# A helical minibinder against a response regulator

The surface covered in this work belongs to a response regulator from a bacterium of the FCB group. It takes in the face of one helix, a neighbouring stretch that runs from a strand through a loop into another helix, and loops at the edges. Acidic side chains lie among its nonpolar ones.

Target sequence: MLFCRGWKKFSRKRCNKNMGNKIMIIDDEQDVLDYLTTVLQANGYEAMKCKTADQGMEMARKNRPDLICLDIMMPKETGISFYAKLKKTAEFKNVPVVIISGAIQRGEFDFRSYVDDDTIEEPEYYVEKPIVVDEFLNLVASLLSGQKTARDR

The starting binder has 85 residues in three helices: GRLADIRRYFERTLANAPYLAEGPLRERFERESYEVFRRLVEEEERRERAGEPPLEARAVREAFEAVWRQYRRMAVRLLRRRMAA

A model of the two together, with the target as the first chain:
């Protein structure tokens, strides 16, 4: 089976408001950063690579992303702590965040056991590793269109 | 069941196979993924017979992630070549 076209399912030409969407990837594994940013660039997005939470915050202040993909198990600061920091920051609290997890089982993540502050909303969007490319791209497109489905809540 | 996580992560791993070029590389990836699947099923059956708890989902997930990790860089190279053309 030939799959030269498996990457090219997303179409942006019909929407005059879809241009220039900027996606930040925060992950301490360089090959994951390279992989996801290449996938995103191939689908017409601008992509920003960050290896640490601190770099992510610095880059976000310079160029506000439209969406952040965040590895939950970074070495110096857990993704959960950084997520909470984003949601406490007025500039970024409304930026959609997708949690990427290599360590958290589906259904076992209890956000409230890690973040007791009930003013911080639970993450709504998760992608498990191994990342299925079509699922990832569909989620990104959905979040950037501003549409939320009942399934995602 | 005890095999649900093994089946789920196997299927998720194979879902990325189309992003490798048709031919020996993709076939090797699929075979290696199946070898992990078979090994984990055999281990889970042994654990069940011995009265041991099921494999943790984290261990199953990591076994399959390790296979995809080996091929992910080639998928990037193939994609970059197409973008440059």
């Amino acid at each position: 089976m030939l799959f030269c076209r498996g990457w090219k399912k997303f179409s942006r030409k019909r929407c005059n408001k879809n241009m220039g969407n900027k996606i930040m990837i925060i992950d301490d594994e360089q090959d994951v950063l390279d992989y996801l940013t290449t996938v995103l660039q191939a689908n017409g997005y601008e992509a920003m690579k960050c290896k640490t939470a601190d770099q992510g915050m610095e880059m976000a202040r310079k160029n506000r992303p439209d969406l952040i993909c965040l590895d939950i198990m970074m070495p110096k600061e857990t993704g959960i702590s950084f997520y909470a920091k984003l949601k406490k920051t007025a500039e970024f609290k409304n930026v959609p965040v997708v949690i990427i997890s290599g360590a958290i089982q589906r259904g076992e993540f209890d956000f409230r056991s890690y973040v007791d502050d009930d003013t911080i909303e639970e993450p709504e969007y998760y992608v498990e590793k191994p990342i299925v490319v079509d699922e990832f791209l569909n989620l990104v497109a959905s979040l950037l269109s501003g549409q939320k489905t009942a399934r995602d809540r | 069941g005890r095999l649900a996580d093994i089946r789920r992560y196997f299927e998720r791993t194979l879902a990325n196979a189309p992003y490798l070029a048709e031919g020996p590389l993709r076939e090797r990836f699929e075979r290696e993924s199946y070898e992990v699947f078979r090994r984990l099923v055999e281990e889970e059956e042994r654990r069940e017979r011995a009265g041991e708890p099921p494999l943790e989902a984290r261990a199953v997930r990591e076994a399959f992630e390790a296979v995809w990790r080996q091929y992910r860089r080639m998928a990037v190279r193939l994609l970059r070549r197409r973008m440059a053309a």

Helix 1 of the binder meets the target's E128 to E135 stretch. Helix 3 passes the target loop around G102, then follows the target helix from D31 to A42. All structures and binding effects here are computed, not measured, and may be mistaken. Each mutant is built on and compared with the template, the best design up to that point.

## Helix 3 beside the Q105 loop

Introduce A57K and what you get is no real shift in predicted binding. The binder's A57, in helix 3, only grazes the target's Q105, while lysine reaches a salt bridge with E108. An exposed charge pair may gain little over the contacts both partners already make with water. The template keeps its alanine.

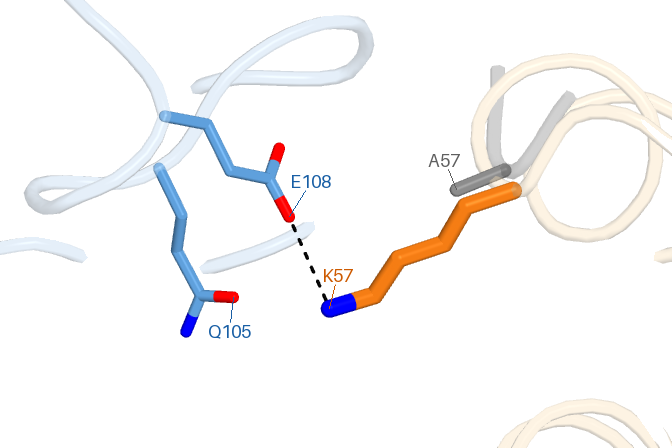
A57K near target Q105 and E108, with the old side chain in gray, the new one in orange and target residues in blue. Only one of the repeated predictions is pictured each time, with dashes for its possible hydrogen bonds; only those that persist from model to model count as bonds in the text.

For the binder in complex with the target, A57L is predicted to enhance affinity. Leucine rests properly against Q105, plausibly covering the nonpolar part of that side chain. Farther along helix 3, the binder's R69 gains a salt bridge to the target's E29, although the binder's E65 also comes near that like charge. The benefit may therefore include a small resettling of the helix. A57L enters the template.

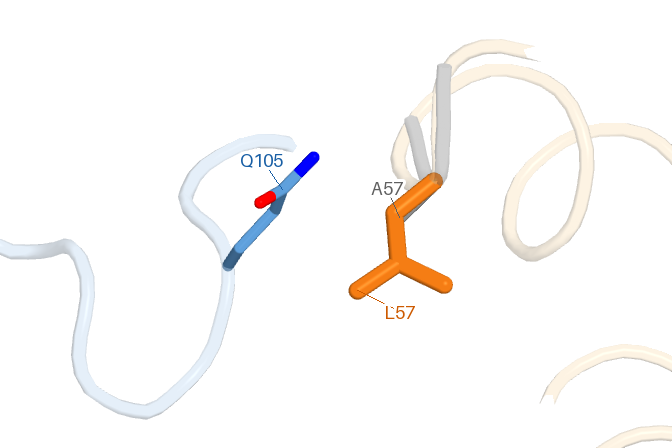
A57L beside target Q105.

## Helix 1 and the E128 to E135 stretch

With R12M, the modelled complex seems more loosely bound. From helix 1, R12 donates hydrogen bonds to the target backbone at E128 and P130, forms salt bridges with E128 and E135, and lies against V132. Methionine keeps only the V132 contact, and the R69 bridge to E29 also goes. Length and nonpolar bulk appear to be no replacement for arginine's charged, hydrogen-bonding tip.

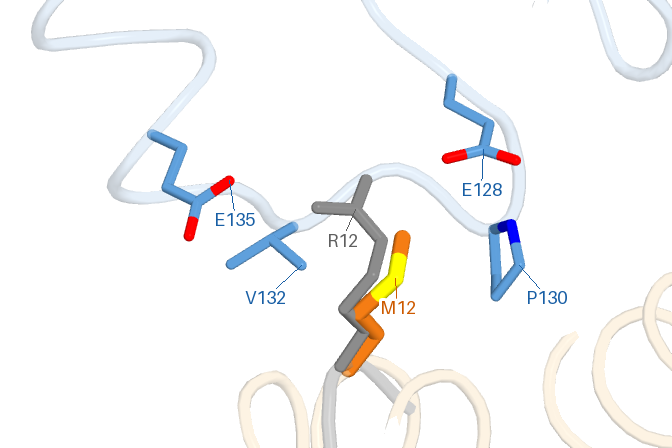
R12M with target E128, P130, V132 and E135.

Note on R12D, L57Y and E65S together: predicted binding falls steeply. The mutant cannot be placed reliably on the target, so its contacts are unknown. Aspartate puts a negative charge where R12 paired with glutamates, a likely liability. But the leucine against Q105 and the glutamate against K129 and P130 change too, so the blame cannot be assigned. None is kept.

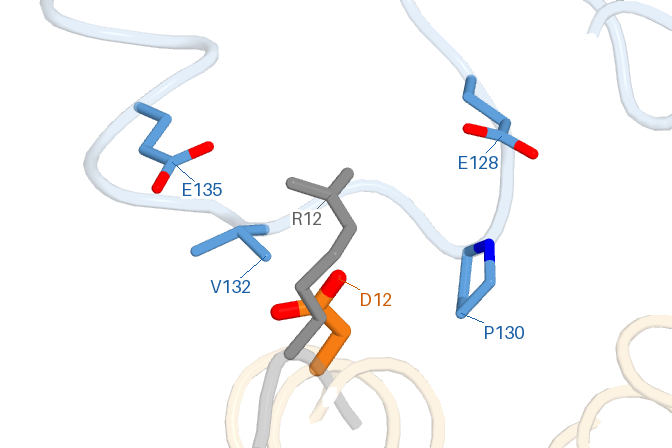
R12D with target E128, P130, V132 and E135.

## Helix 3 along the D31 to A42 helix

Introduce R72K and the result is a decline in computed binding. The binder's R72 forms a salt bridge with the target's D31 and leans on Y35. Lysine still touches both, but that bridge is lost, as is the one from R69 to E29. Charge alone seems insufficient here, perhaps because arginine's longer reach and flat tip let it engage the acid while lying beside the ring.

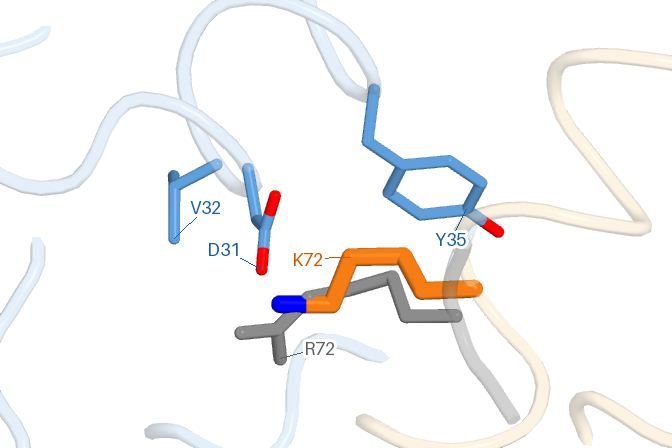
R72K with target D31, V32 and Y35.

The R80W variant is predicted to reduce affinity. Near the end of helix 3, R80 hydrogen-bonds to the target's T38, despite sitting close to the positive K49. Tryptophan removes that possible repulsion, but it loses the hydrogen bond and only brushes T38 and Q41. The binder's L79 also leaves A42. The large ring apparently finds little surface to cover.

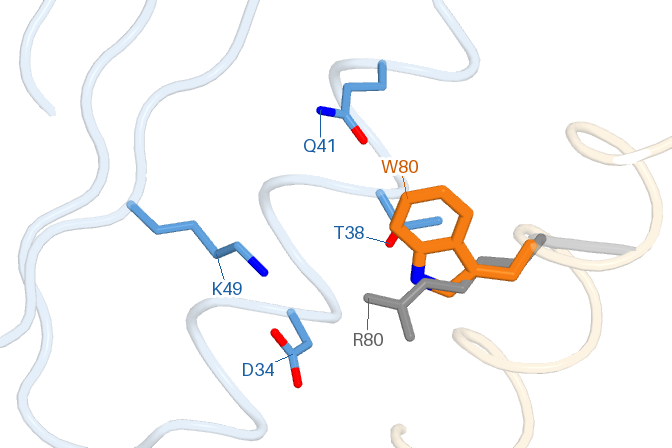
R80W with target D34, T38, Q41 and K49.

With R8Q, R69W and R80N combined, the complex is expected to be much more loosely bound. In helix 1, Q8 has no lasting contact where R8 paired with the target's E128. W69 lies against D31 in place of the bridge to E29, and N80 merely skims T38. Stripping arginines from a binder facing so many acids is a plausible cause, though their separate shares are unknown. The arginines stay.

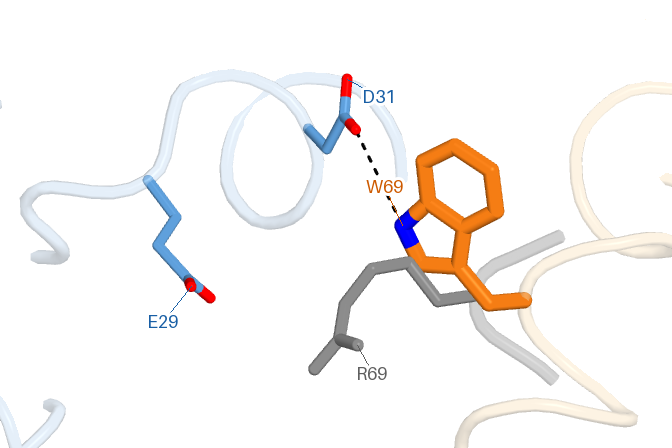
R69W with target E29 and D31.

## Side chains facing E128, Y35 and their neighbours

Note on Y9H: predicted binding goes down. The binder's Y9, in helix 1, both hydrogen-bonds to and rests against the target's E128. Histidine does the same, so the contacts do not explain the loss. Tyrosine's larger ring may simply fit better, and it is retained.

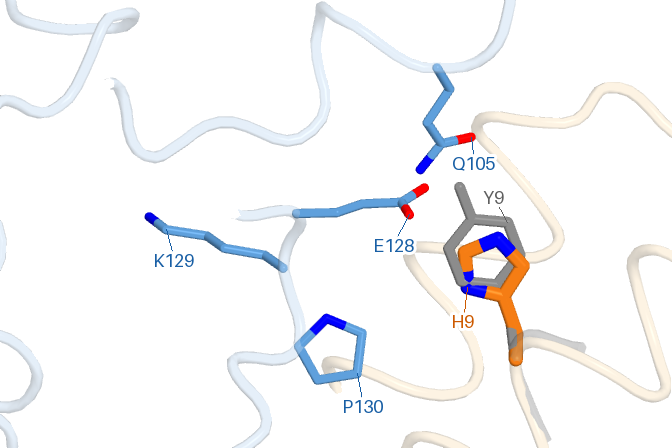
Y9H with target Q105, E128, K129 and P130.

Introduce R72N and you get a large decline in predicted binding. Asparagine keeps contact with the target's Y35, but it is short and neutral, the D31 salt bridge disappears, and the binder shifts on the target. Lysine costs less at this position, which suggests that length and positive charge each help, with arginine supplying them in the best geometry.

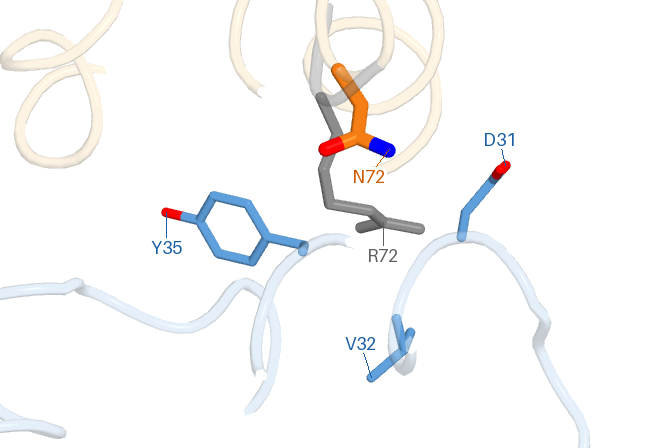
R72N with target D31, V32 and Y35.

The variant combining N16H, A75Y and L78G is predicted to reduce affinity sharply. N16, in helix 1, hydrogen-bonds to the target backbone at I131 and V133. Histidine keeps the I131 bond and touches P130 but lets go of V133. In helix 3, Y75 spreads over Y35, V39 and V133, where alanine only grazed Y35. Position 78 has no stable target contact before or after, though glycine tends to destabilize a helix. A lost hydrogen bond, crowding or a weaker helix could each contribute, and the added contact at 75 does not rescue the combination.

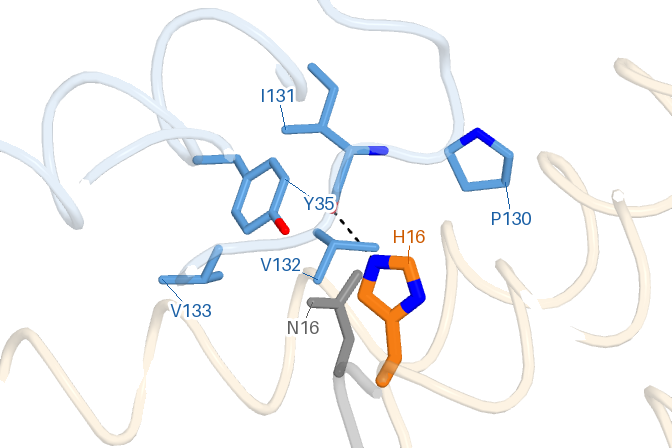
N16H with target Y35, P130, I131, V132 and V133.

With M83A, the modelled complex seems less tightly bound. M83 lies across the target's Q41 and A42 at the far end of helix 3. Alanine reaches neither, and the binder's L79 loses A42 as well. A long nonpolar side chain probably helps hold this end down, so methionine stays.

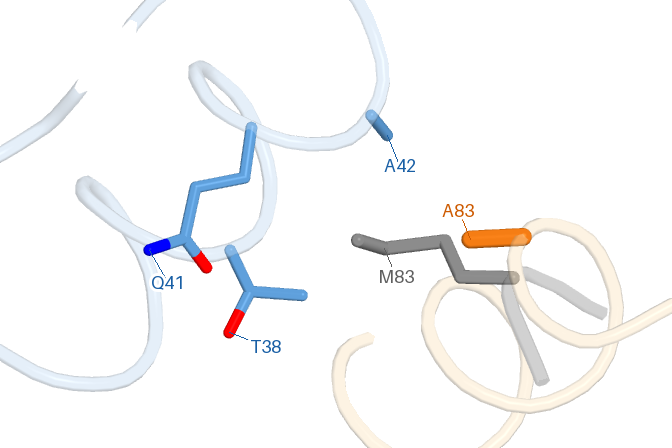
M83A with target T38, Q41 and A42.

Note on W68M: predicted binding goes up. Tryptophan, midway along helix 3, sits against the target's Y35, whereas methionine makes only glancing contact with I131. The gains appear elsewhere: the binder's Y9 meets P130, and its Y19 touches F10 and forms a backbone hydrogen bond with Y35. Against that, L79 loses V39 and A42, and E65 loses K129. A slimmer, flexible side chain may let helix 1 and the following loop settle more favourably. W68M joins A57L in the template.

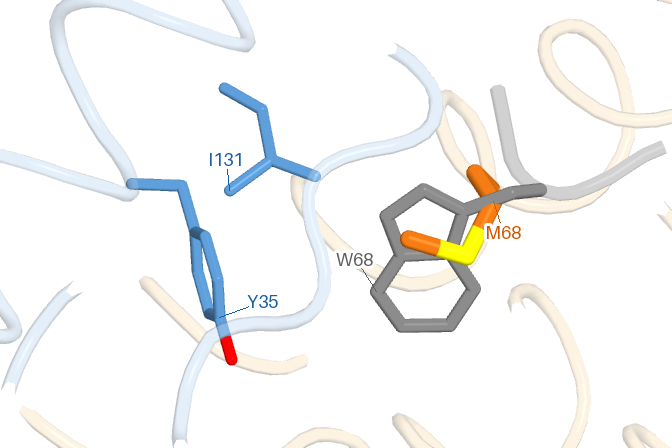
W68M with target Y35 and I131.

Introduce R80K and predicted binding hardly shifts. In this template R80 no longer holds its T38 hydrogen bond, though it remains near the target's K49. Lysine keeps the positive charge and just brushes T38. Unlike position 72, this site seems to accept either basic residue. R80 remains.

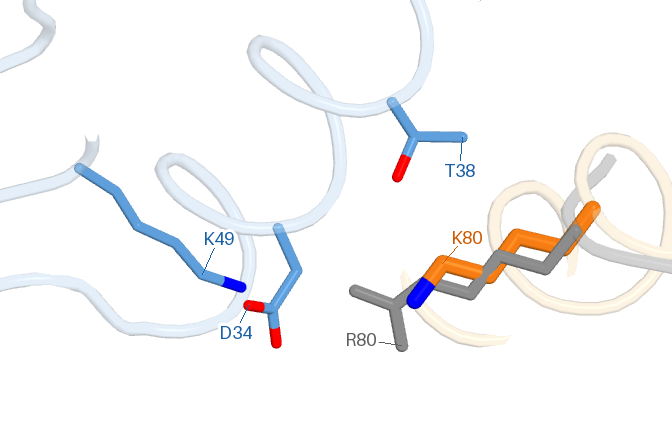
R80K with target D34, T38 and K49.

Y9R is predicted to be strongly affinity-reducing. Y9 now lies against both E128 and P130 of the target while hydrogen-bonding to E128. Arginine might look like a natural partner for that glutamate, yet no dependable binding arrangement emerges. Together with Y9H, this suggests that the site favours tyrosine's particular shape, and that a nearby acid does not make every position suitable for a positive charge.

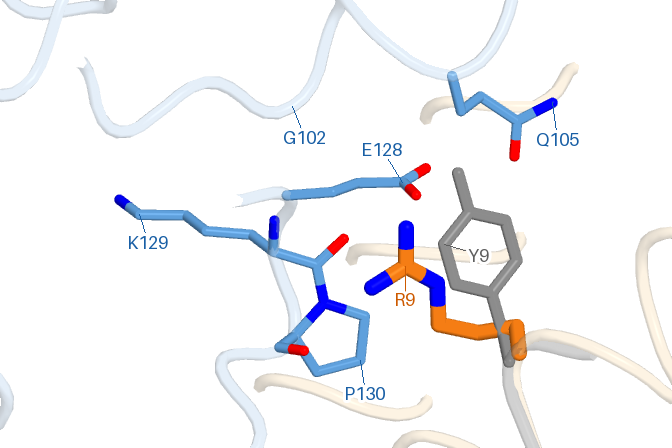
Y9R, overlaid on the template's pose, with target G102, Q105, E128, K129 and P130.

## The rim at G102, W7 and T38

With L25V, R61S and R82L, the modelled complex seems about as tightly bound. Position 25, in helix 2, stays clear of the target. S61 preserves R61's contact with the target's G102, including the backbone hydrogen bond, and L82 rests on the target's W7 as R82 does. The binder loop after helix 1 trades some contacts around Y35 and W7 for others at G6 and W7. Preserved contacts fit the even result, although opposing effects could cancel. The template is unchanged.

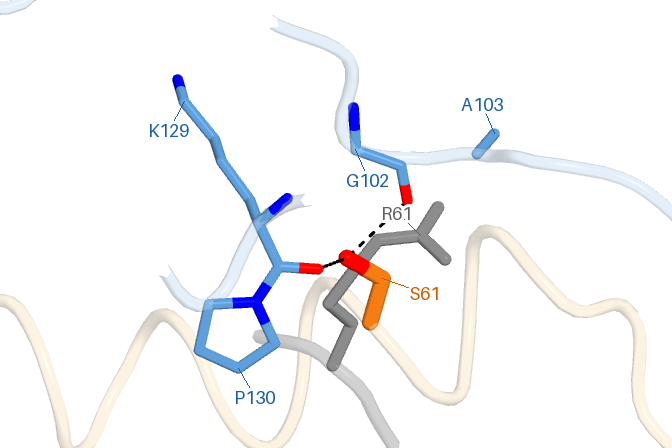
R61S with target G102, A103, K129 and P130.

Note on R82K: predicted binding stays put. Lysine has only slight contact with the target's W7, where arginine lay against the ring, and the binder's A21 loses a backbone hydrogen bond to W7. These peripheral contacts seem to count for little. The substitution is not adopted.

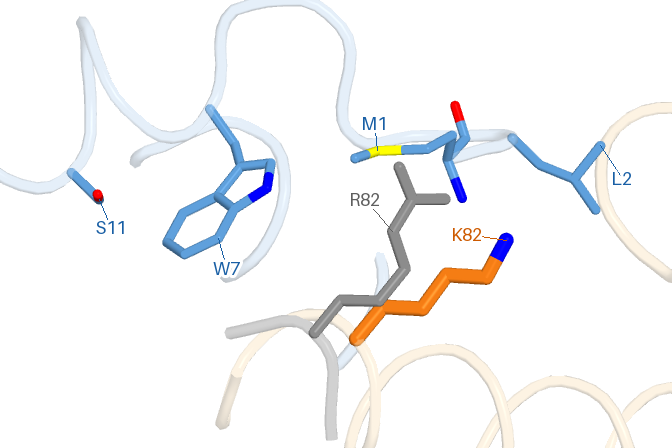
R82K with target M1, L2, W7 and S11.

Introduce R80E and what follows is a steep decline in predicted binding. Glutamate would seem to complement the target's K49, but the mutant has no trustworthy placement from which to read contacts. Lysine is tolerated here, tryptophan is worse and glutamate far worse. One inference is that the wider acidic surface, including the target's D34, matters more than K49. R80 stays.

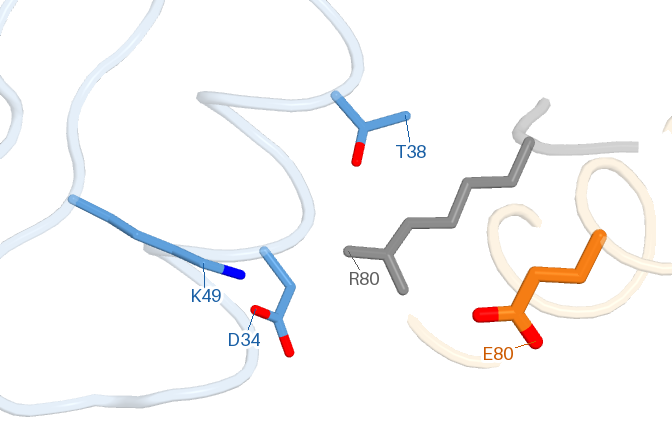
R80E, overlaid on the template's pose, with target D34, T38 and K49.

The variant with E22P, L78Y and R82L is predicted to enhance affinity. All three positions border the target's W7 in the template. P22, in the loop after helix 1, gives up glutamate's contact, Y78 touches the ring more lightly than leucine did, and L82 maintains its contact. Elsewhere the binder's R72 gains V32 and E65 regains K129, while Y19 and L20 lose contacts around F10 and Y35.

These contacts offer no clear explanation. Proline may stiffen the loop, and leucine suits an aromatic neighbour, but no substitution is isolated, and R82L also appears in an earlier neutral combination. All three are carried forward.

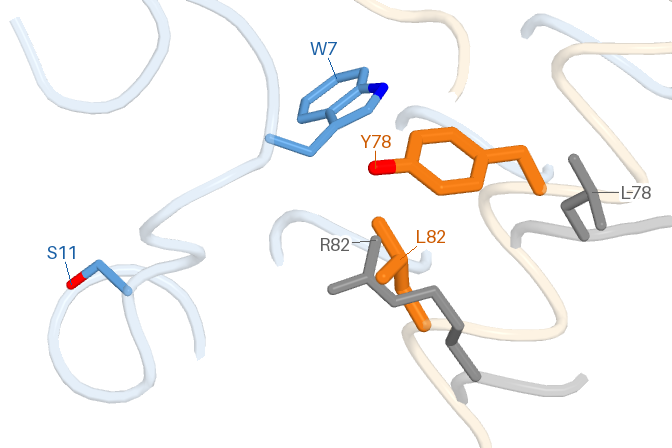
R82L and L78Y with target W7 and S11.

## The resulting interface

The best design overall carries E22P, A57L, W68M, L78Y and R82L. Its interface is modelled with confidence, and it is predicted to bind far better than the starting binder.

Final sequence: GRLADIRRYFERTLANAPYLAPGPLRERFERESYEVFRRLVEEEERRERAGEPPLELRAVREAFEAVMRQYRRMAVRYLRRLMAA

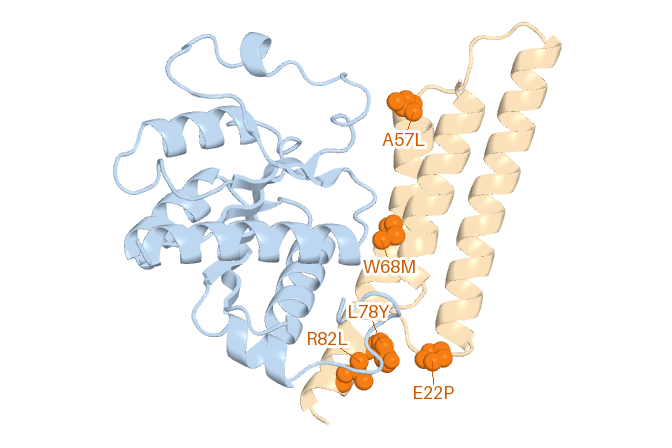
The final complex, with the target in pale blue, the binder in pale orange and side chains that differ from the start as orange spheres.

The predictions favour arginine at binder position 12, reaching the target's E128, E135 and nearby backbone, and at 72, spanning D31 and Y35. They also favour tyrosine at 9, against E128 and P130. R8 and R69 pair with E128 and E29, and N16 bonds to the backbone at I131 and V133. These look worth keeping, though they are tested only in combinations.

Along helix 3, the predictions favour leucine at 57, methionine over tryptophan at 68, a basic residue at 80, and methionine over alanine at 83, beside Q41 and A42. V76 and L79 cover the target helix around T38 but are untested. The W7 rim appears more tolerant, with P22, Y78 and L82 supported as a set.

The changes to avoid, on these predictions, are replacing R12 or R72, putting histidine or arginine at 9, placing an acid or bulky ring at 80, and trimming 83 to alanine. Opposite charges nearby are a poor guide by themselves, since the side chain also needs the reach and shape to suit its site.